The target is 50S ribosomal protein L7ae from Tumebacillus, a member of a family of RNA-binding proteins. The site spans an exposed β-strand and the neighboring helices, including the one near the C-terminus, and the binder is a 123-residue nanobody. All the structures and binding effects described here are computed, and none comes from a lab measurement.

Target sequence: MNDGRIYNLLGLAMRAGALTAGNDACMSSVRSGKAALAVIASDTGGNAKKKYADKCKHYGVPLVELGTKDSLGHAVGKAQNAILVLTDRGFAHRILQLTGENIGGEAH

Starting nanobody: QVQLVESGGGLAQAGGSLRLSCAASGRDFGLSIMAWFRQPPGKEREFVAAGFEPFGVTYYADSVKGRFTISRDNAKNTVYLQMNSLKPEDTAVYYCAASTIISVNPRKRMDYWGQGTQVTVSS

In silico complex, binder last:
């Protein structure tokens, strides 16, 4: 499980100015073509997940489901956060690689 | 609804090559990931390779790295697995899988699965 490394990258991206948080800012980033990767908390409501899945599909942005609102918030210095957008392709690429390492079929 | 159909399995000699194909139909949902898994005889299904859209990011299980190559033809909505330097240990049913949201939770399964294609590698 590479979840800790993914959370560290989210924090680094935030400090580097390569991460957008909050519903309106993230949606704007997806629509404008600036989003390289969207990250949504697993405990986000179904309507909100569908909304982001549809928009990310439309604008060609990969969407990753990770953690909880609490854990995503903590990673970027907030109490809670449902949705994040990476605007830097380097950070996005590294997060996708680590996500893929977690996919490997050793699920319980 | 997305349907995945694998093809290209069969018999190969050790050291030989095979190329698997997986065609996806039904484009109602965007696919963020397409991947190959395999289930060796008497063992649990295991990850082989994956490709993410749109960056063309790929990665491989250590056991196949350098021997297998995943690729995608977006015009045909088809993913391929080129398998070179085959070993008897590569014998398995190979499954194509895909999802619209990429989950890092190991308890979550891929959204869509093909029926599988048998690959048998003799020594």
């Amino acid at each position: 499980m590479n979840d800790g490394r993914i959370y560290n990258l989210l924090g680094l991206a935030m400090r580097a100015g390569a991460l957008t948080a909050g519903n309106d800012a993230c949606m704007s980033s997806v629509r404008s073509g600036k989003a390289a990767l969207a990250v949504i908390a697993s405990d986000t409501g179904g309507n909100a997940k569908k909304k982001y899945a549809d928009k990310c599909k439309h604008y060609g942005v990969p969407l990753v489901e990770l953690g909880t609102k609490d854990s995503l918030g903590h990673a970027v210095g907030k109490a809670q956060n449902a949705i994040l957008v990476l605007t830097d392709r380097g950070f996005a690429h590294r997060i996708l690689q680590l996500t893929g390492e977690n996919i490997g079929g050793e699920a319980h | 609804q997305v349907q995945l159909v694998e093809s290209g399995g069969g018999l190969a000699q050790a050291g030989g090559s095979l190329r698997l194909s997986c065609a996806a139909s039904g484009r109602d949902f965007g696919l963020s990931i397409m991947a190959w898994f395999r289930q060796p005889p008497g063992k649990e299904r295991e990850f082989v390779a994956a490709g993410f859209e749109p960056f063309g990011v790929t990665y491989y299980a250590d056991s196949v790295k350098g021997r297998f190559t995943i690729s995608r033809d977006n015009a045909k909505n088809t993913v391929y697995l080129q398998m070179n330097s085959l070993k008897p240990e590569d014998t398995a049913v190979y499954y194509c899988a895909a999802s619209t949201i990429i989950s890092v939770n190991p308890r979550k399964r891929m959204d869509y699965w093909g029926q599988g294609t048998q690959v048998t590698v003799s020594s």

Numbering runs sequentially along each chain, without an antibody numbering scheme. Mutations are always in the nanobody, and the baseline is the best design so far.

Predicted binding after D28S and V57L is stronger. In CDR2, V57 rests against target H93 and Q97, and the longer leucine also reaches L96, plausibly covering more nonpolar surface. Position 28 in CDR1 only grazes target K57 before and after. The pose also shifts, letting binder R27 and F29 form backbone hydrogen bonds to that lysine, so neither mutation can take sole credit. Both go into the baseline.

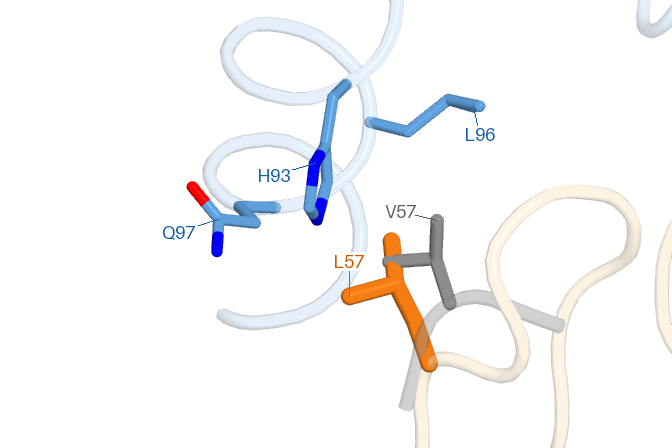
V57L beside target H93, L96 and Q97, with the old side chain gray, the new one orange and target residues blue. Dashes in these pictures mark polar contacts in a single prediction; the description keeps to bonds found in a majority of the models.

Looking at P54F with I102T, the predicted verdict is unfavorable. In CDR2, phenylalanine keeps the proline's contact with target P62 but trades L96 for G60 and V61. In CDR3, threonine preserves the backbone hydrogen bonds to target L63 and E65, while its side chain touches T99 instead of V64. Binder F55 also loses target R89. Either mutation could be responsible, and neither is kept.

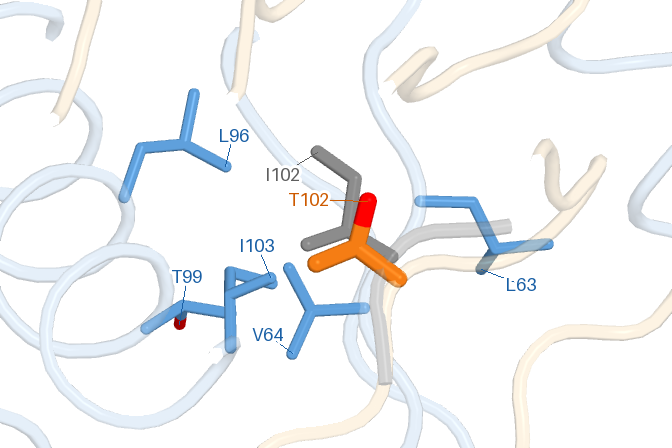
I102T with target L63, V64, L96, T99 and I103.

If F29S with T100S is tested, it should come out ahead of the baseline. S29 in CDR1 keeps the backbone hydrogen bond to target K57 but gives up the ring's contact with G60. S100 in CDR3 lies against that same lysine, as the threonine did. Nothing in these contacts explains the gain. Both serines carry forward.

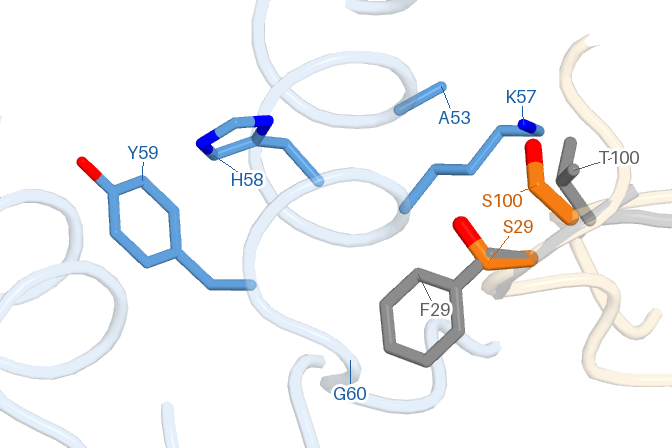
F29S and T100S near target A53, K57, H58, Y59 and G60.

The variant with R27T and R109Y is predicted to bind more weakly than the baseline. Position 27 in CDR1 retains its backbone hydrogen bond to target K57. In CDR3, however, R109 forms a salt bridge with target E65, whereas tyrosine finds no lasting partner. Losing that charge pair is a plausible cause, though the mutations are not separated. Both are dropped.

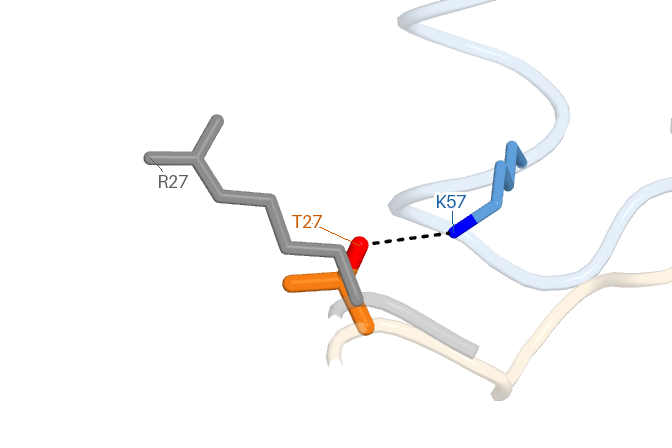
R27T next to target K57.

P54A yields a tighter binder in the model. Alanine touches target P62 just as proline does, and the differences appear elsewhere. Binder V104 gains contact with target I6 and a backbone hydrogen bond to E65, and binder K108 forms a salt bridge with E65, while a few other contacts fade. Freeing CDR2 from the proline ring may let the nanobody settle differently. A54 joins the baseline.

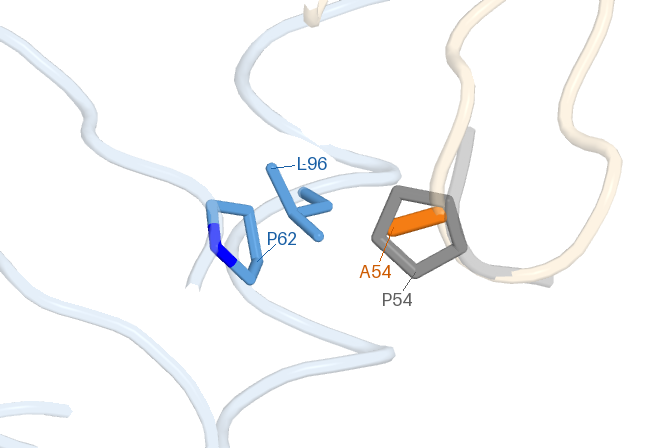
P54A with target P62 and L96.

Binding after I102L is predicted to be much weaker. The backbone still pairs with target L63 and E65, and leucine adds a contact with T99, but neighboring binder I101 loses target K49. These small changes hardly account for such a drop. Side-chain shape may matter, since isoleucine's β-branching suits an extended strand better than leucine does. I102 stays.

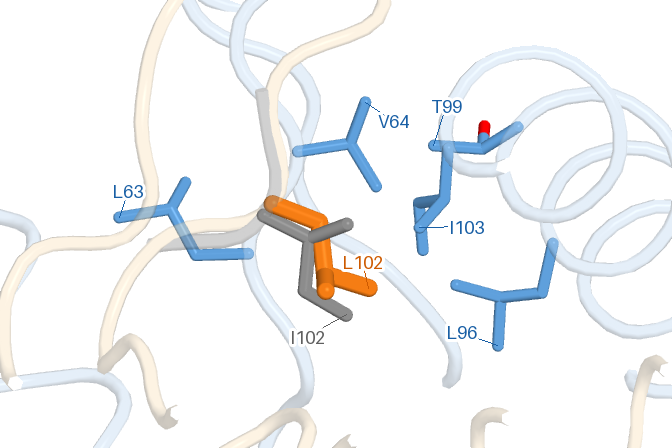
I102L among target L63, V64, L96, T99 and I103.

For I102V, the computed verdict is unfavorable. Valine keeps the same backbone bonds and also touches target T99, so again the contacts offer little explanation. It is β-branched but a carbon smaller, which suggests that this position needs isoleucine's volume as well as its branching. The baseline is unchanged.

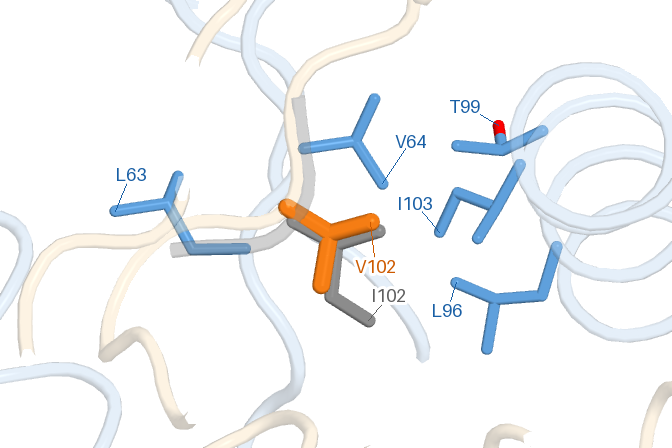
I102V among target L63, V64, L96, T99 and I103.

Combining F55Y with I102V should put the design behind the baseline. F55 in CDR2 lies against target R89, A92, H93 and L96. Tyrosine hydrogen-bonds to the backbone of target A36 and picks up P62, but leaves A92 and H93. Meanwhile, V102 loses the backbone bond to target L63. Valine is already unfavorable alone, so the tyrosine's share is unclear. Neither is adopted.

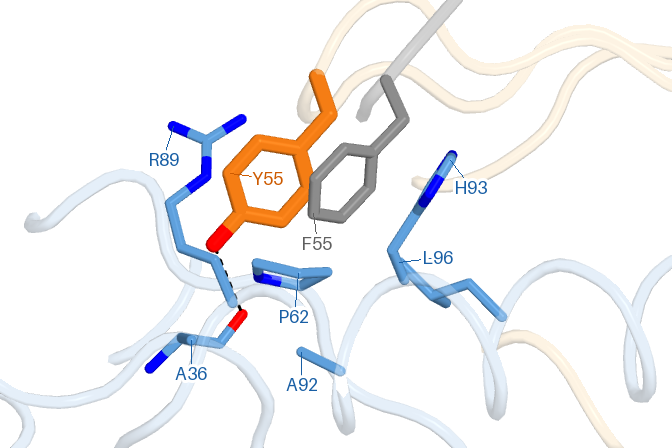
F55Y with target A36, P62, R89, A92, H93 and L96.

With F55Y alone, modelled binding is weaker than the baseline's. This time the ring keeps all of phenylalanine's partners and still adds the hydrogen bond to target A36, so the contacts by themselves do not explain the loss. One possibility is that stripping water from the hydroxyl costs more than the new bond repays. F55 is retained.

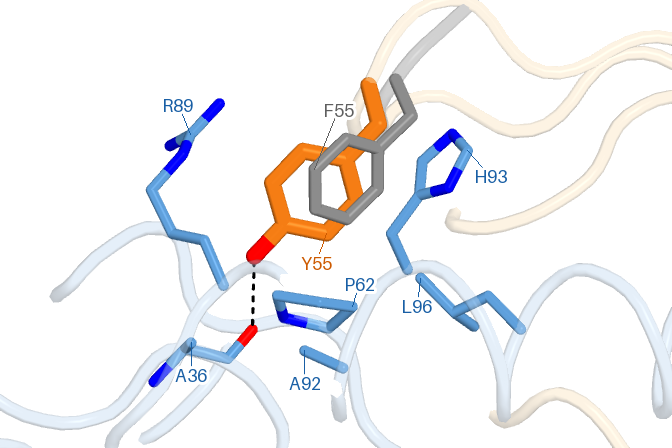
F55Y on its own, surrounded by target A36, P62, R89, A92, H93 and L96.

I101D is expected to give a much looser binder. I101 in CDR3 nestles among target K49, A53, L63 and E65, where even the charged residues offer nonpolar stems. Aspartate loses that packing and puts a negative charge close to E65. Repulsion and lost hydrophobic contact probably both contribute, and the mutation is discarded.

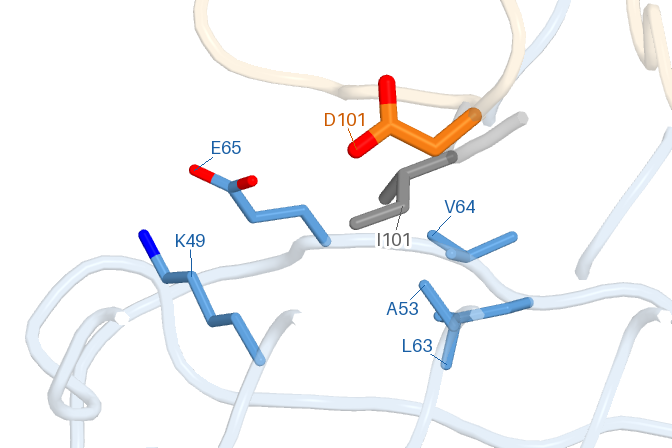
I101D with target K49, A53, L63, V64 and E65.

Predicted binding after F55Y and I101Y is much weaker. Y55 again bonds to target A36 while losing A92 and H93. Y101 holds on to target L63 and E65 but loses K49 and A53. The drop exceeds that of F55Y alone, suggesting that a large ring fits poorly at 101, at least in this combination. The baseline stands.

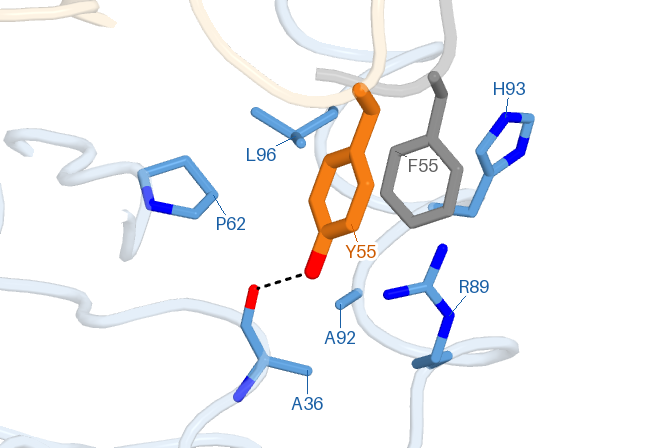
F55Y, from the variant with I101Y, near target A36, P62, R89, A92, H93 and L96.

Looking at F52P, the predicted verdict is strongly unfavorable. F52 in CDR2 covers target L96, G100 and I103, where the missing side chain of glycine lets a flat ring approach the helix closely. Proline makes no consistent contact, and binder Y59 loses its hydrogen bond to the backbone of target Q97. Removing the ring likely uncovers this patch, and proline may also distort the loop. F52 stays.

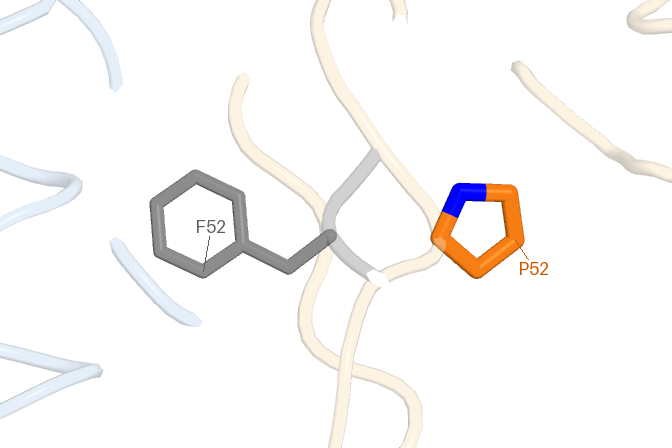
F52P, with the old binder overlaid on the new pose and no target residue close enough to draw.

If F55P is tested, it should fall far behind the baseline. The contacts with target R89, A92, H93 and L96 all disappear, and binder V104 loses its backbone hydrogen bond to target N102. Proline is presumably too short to reach the helix face that phenylalanine covers. It is not kept.

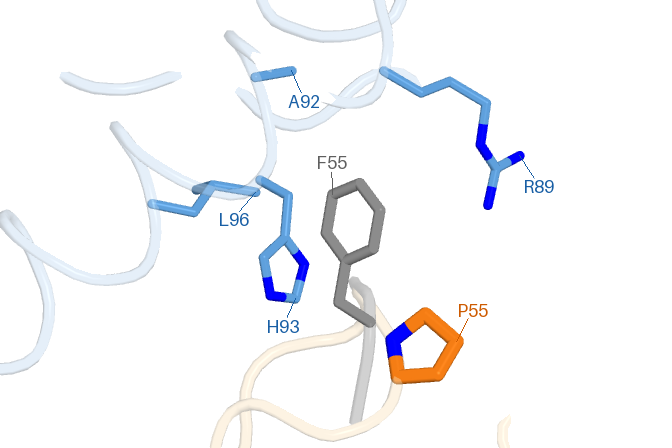
F55P facing target R89, A92, H93 and L96.

The S32Y and R107I variant has predicted binding on par with the baseline. S32 in CDR1 only skims target P62 and L63, whereas tyrosine hydrogen-bonds to the backbones of C56 and V61 and lies along K57, G60, V61 and P62. In CDR3, position 107 gives up a marginal contact with target E106. Elsewhere, binder A54 loses target P62, and binder V104 loses I6 and its bond to E65. Gains and losses may cancel, and the baseline remains as it is.

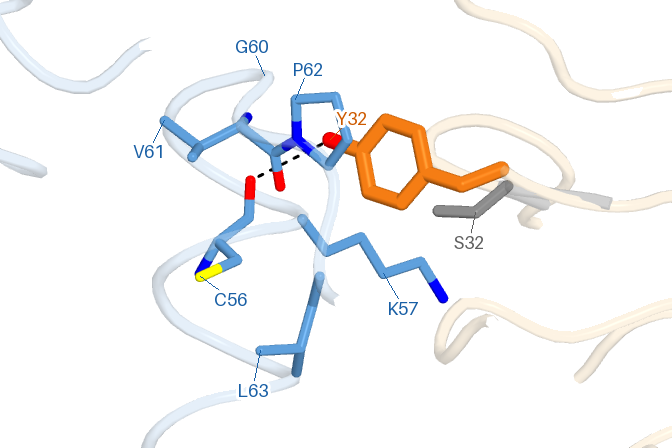
S32Y with target C56, K57, G60, V61, P62 and L63.

Y59S together with V104A yields a looser binder in the model. Binder Y59 in CDR2 hydrogen-bonds to the backbones of target L96 and Q97 and lies over Q97, G100 and E101, but serine keeps only G100. In CDR3, alanine retains target E65, L66 and T99 while losing I6 and the backbone bond to N102. Both smaller side chains give up contacts, so either may contribute. Both are set aside.

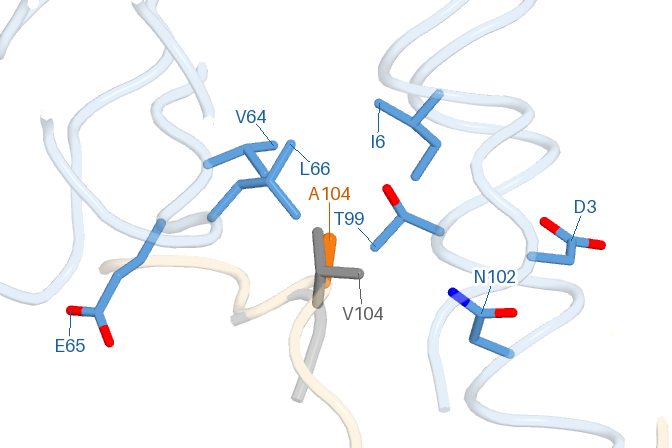
V104A with target D3, I6, V64, E65, L66, T99 and N102.

Binding after F55H is computed to be much weaker. Histidine merely brushes target A36 and R89, in place of phenylalanine's broad contact with R89, A92, H93 and L96. Aromaticity alone seems insufficient, perhaps because this smaller, more polar ring is better off in water. The baseline keeps F55.

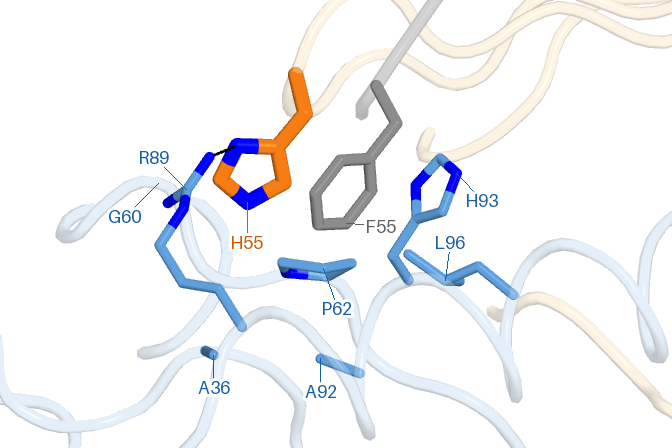
F55H near target A36, G60, P62, R89, A92, H93 and L96.

For F55L, the predicted verdict is strongly unfavorable. Leucine still reaches target H93 and L96 but misses R89 and A92, and binder L57 and V104 also lose contacts. Hydrophobicity alone does not seem enough either. Taken with tyrosine, proline and histidine, this points to a need for a broad, flat, nonpolar side chain. Leucine is dropped.

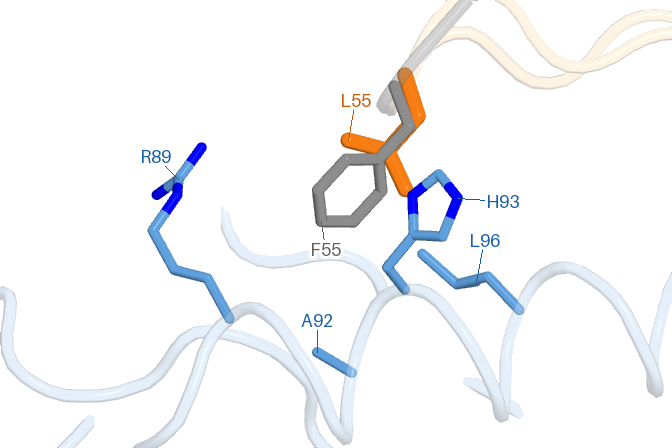
F55L facing target R89, A92, H93 and L96.

S32G combined with S100Q should come out ahead of the baseline. Both serines sit at the fringe of the interface, S32 near target P62 and L63, and S100 near target K57 and L63. Glycine makes no steady contact, while the longer glutamine rests against target A53 and hydrogen-bonds to its backbone. Binder F52 also gains target T99. The glutamine's reach is an appealing explanation, but glycine could help by changing how CDR1 sits. Both carry forward.

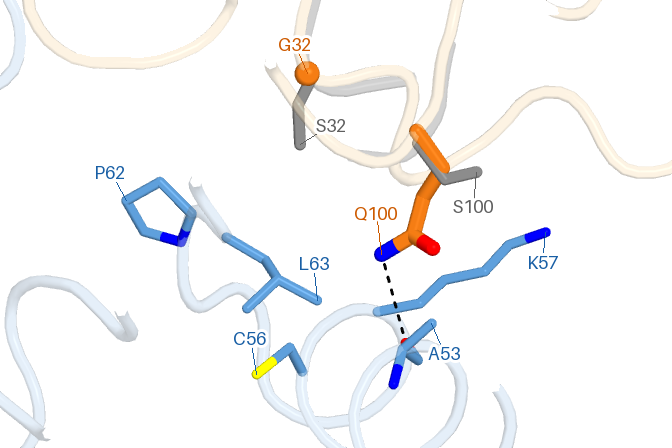
S100Q and S32G with target A53, C56, K57, P62 and L63.

The variant carrying F55Y and N105R is predicted to bind much more weakly than the baseline. Y55 keeps phenylalanine's partners and adds its bond to target A36. In CDR3, N105 has no regular partner, while arginine forms a salt bridge with target D3. These apparent gains leave the loss unexplained. F55Y was unfavorable on an earlier baseline, but the arginine's own effect is unknown. Neither is kept.

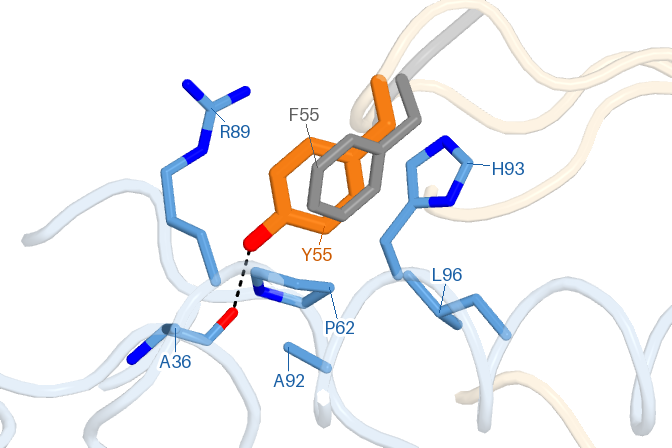
F55Y, from the variant with N105R, beside target A36, P62, R89, A92, H93 and L96.

The best design overall carries D28S, F29S, S32G, P54A, V57L and T100Q relative to the start, with position 100 changed by way of serine. It is predicted to bind far better than the starting nanobody, and its interface is modelled with confidence.

Final nanobody: QVQLVESGGGLAQAGGSLRLSCAASGRSSGLGIMAWFRQPPGKEREFVAAGFEAFGLTYYADSVKGRFTISRDNAKNTVYLQMNSLKPEDTAVYYCAASQIISVNPRKRMDYWGQGTQVTVSS

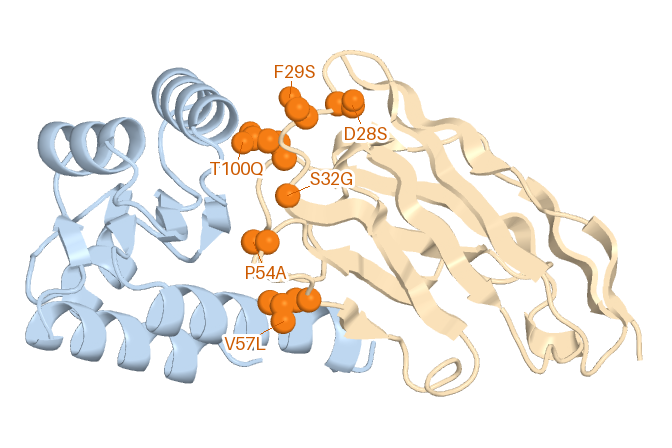
The whole final complex, with the target pale blue, the binder pale orange and side chains that differ from the start as orange spheres.

For this target, the predictions favor a binder that covers the C-terminal helix and pairs with the exposed strand. On the helix, they favor phenylalanine at binder position 52, over target L96, G100 and I103, and at 55, against R89, A92, H93 and L96. Binder F47, L57 and Y59 extend that surface, with the tyrosine also bonding to the target backbone, although none of these is tested alone.

Along the strand, the predictions favor isoleucine at binder positions 101 and 102, with the backbones of I102 and V104 bonded to target L63 and E65. The best design also places binder K108 against target E65, a small alanine at 54, and a glutamine at 100 that reaches target A53.

The changes to avoid, on these predictions, are a negative charge at binder 101, proline at 52, and even conservative replacements for F55 or I102. An added hydrogen bond or salt bridge does not reliably improve predicted binding here, so preserving the fit of these nonpolar side chains comes first.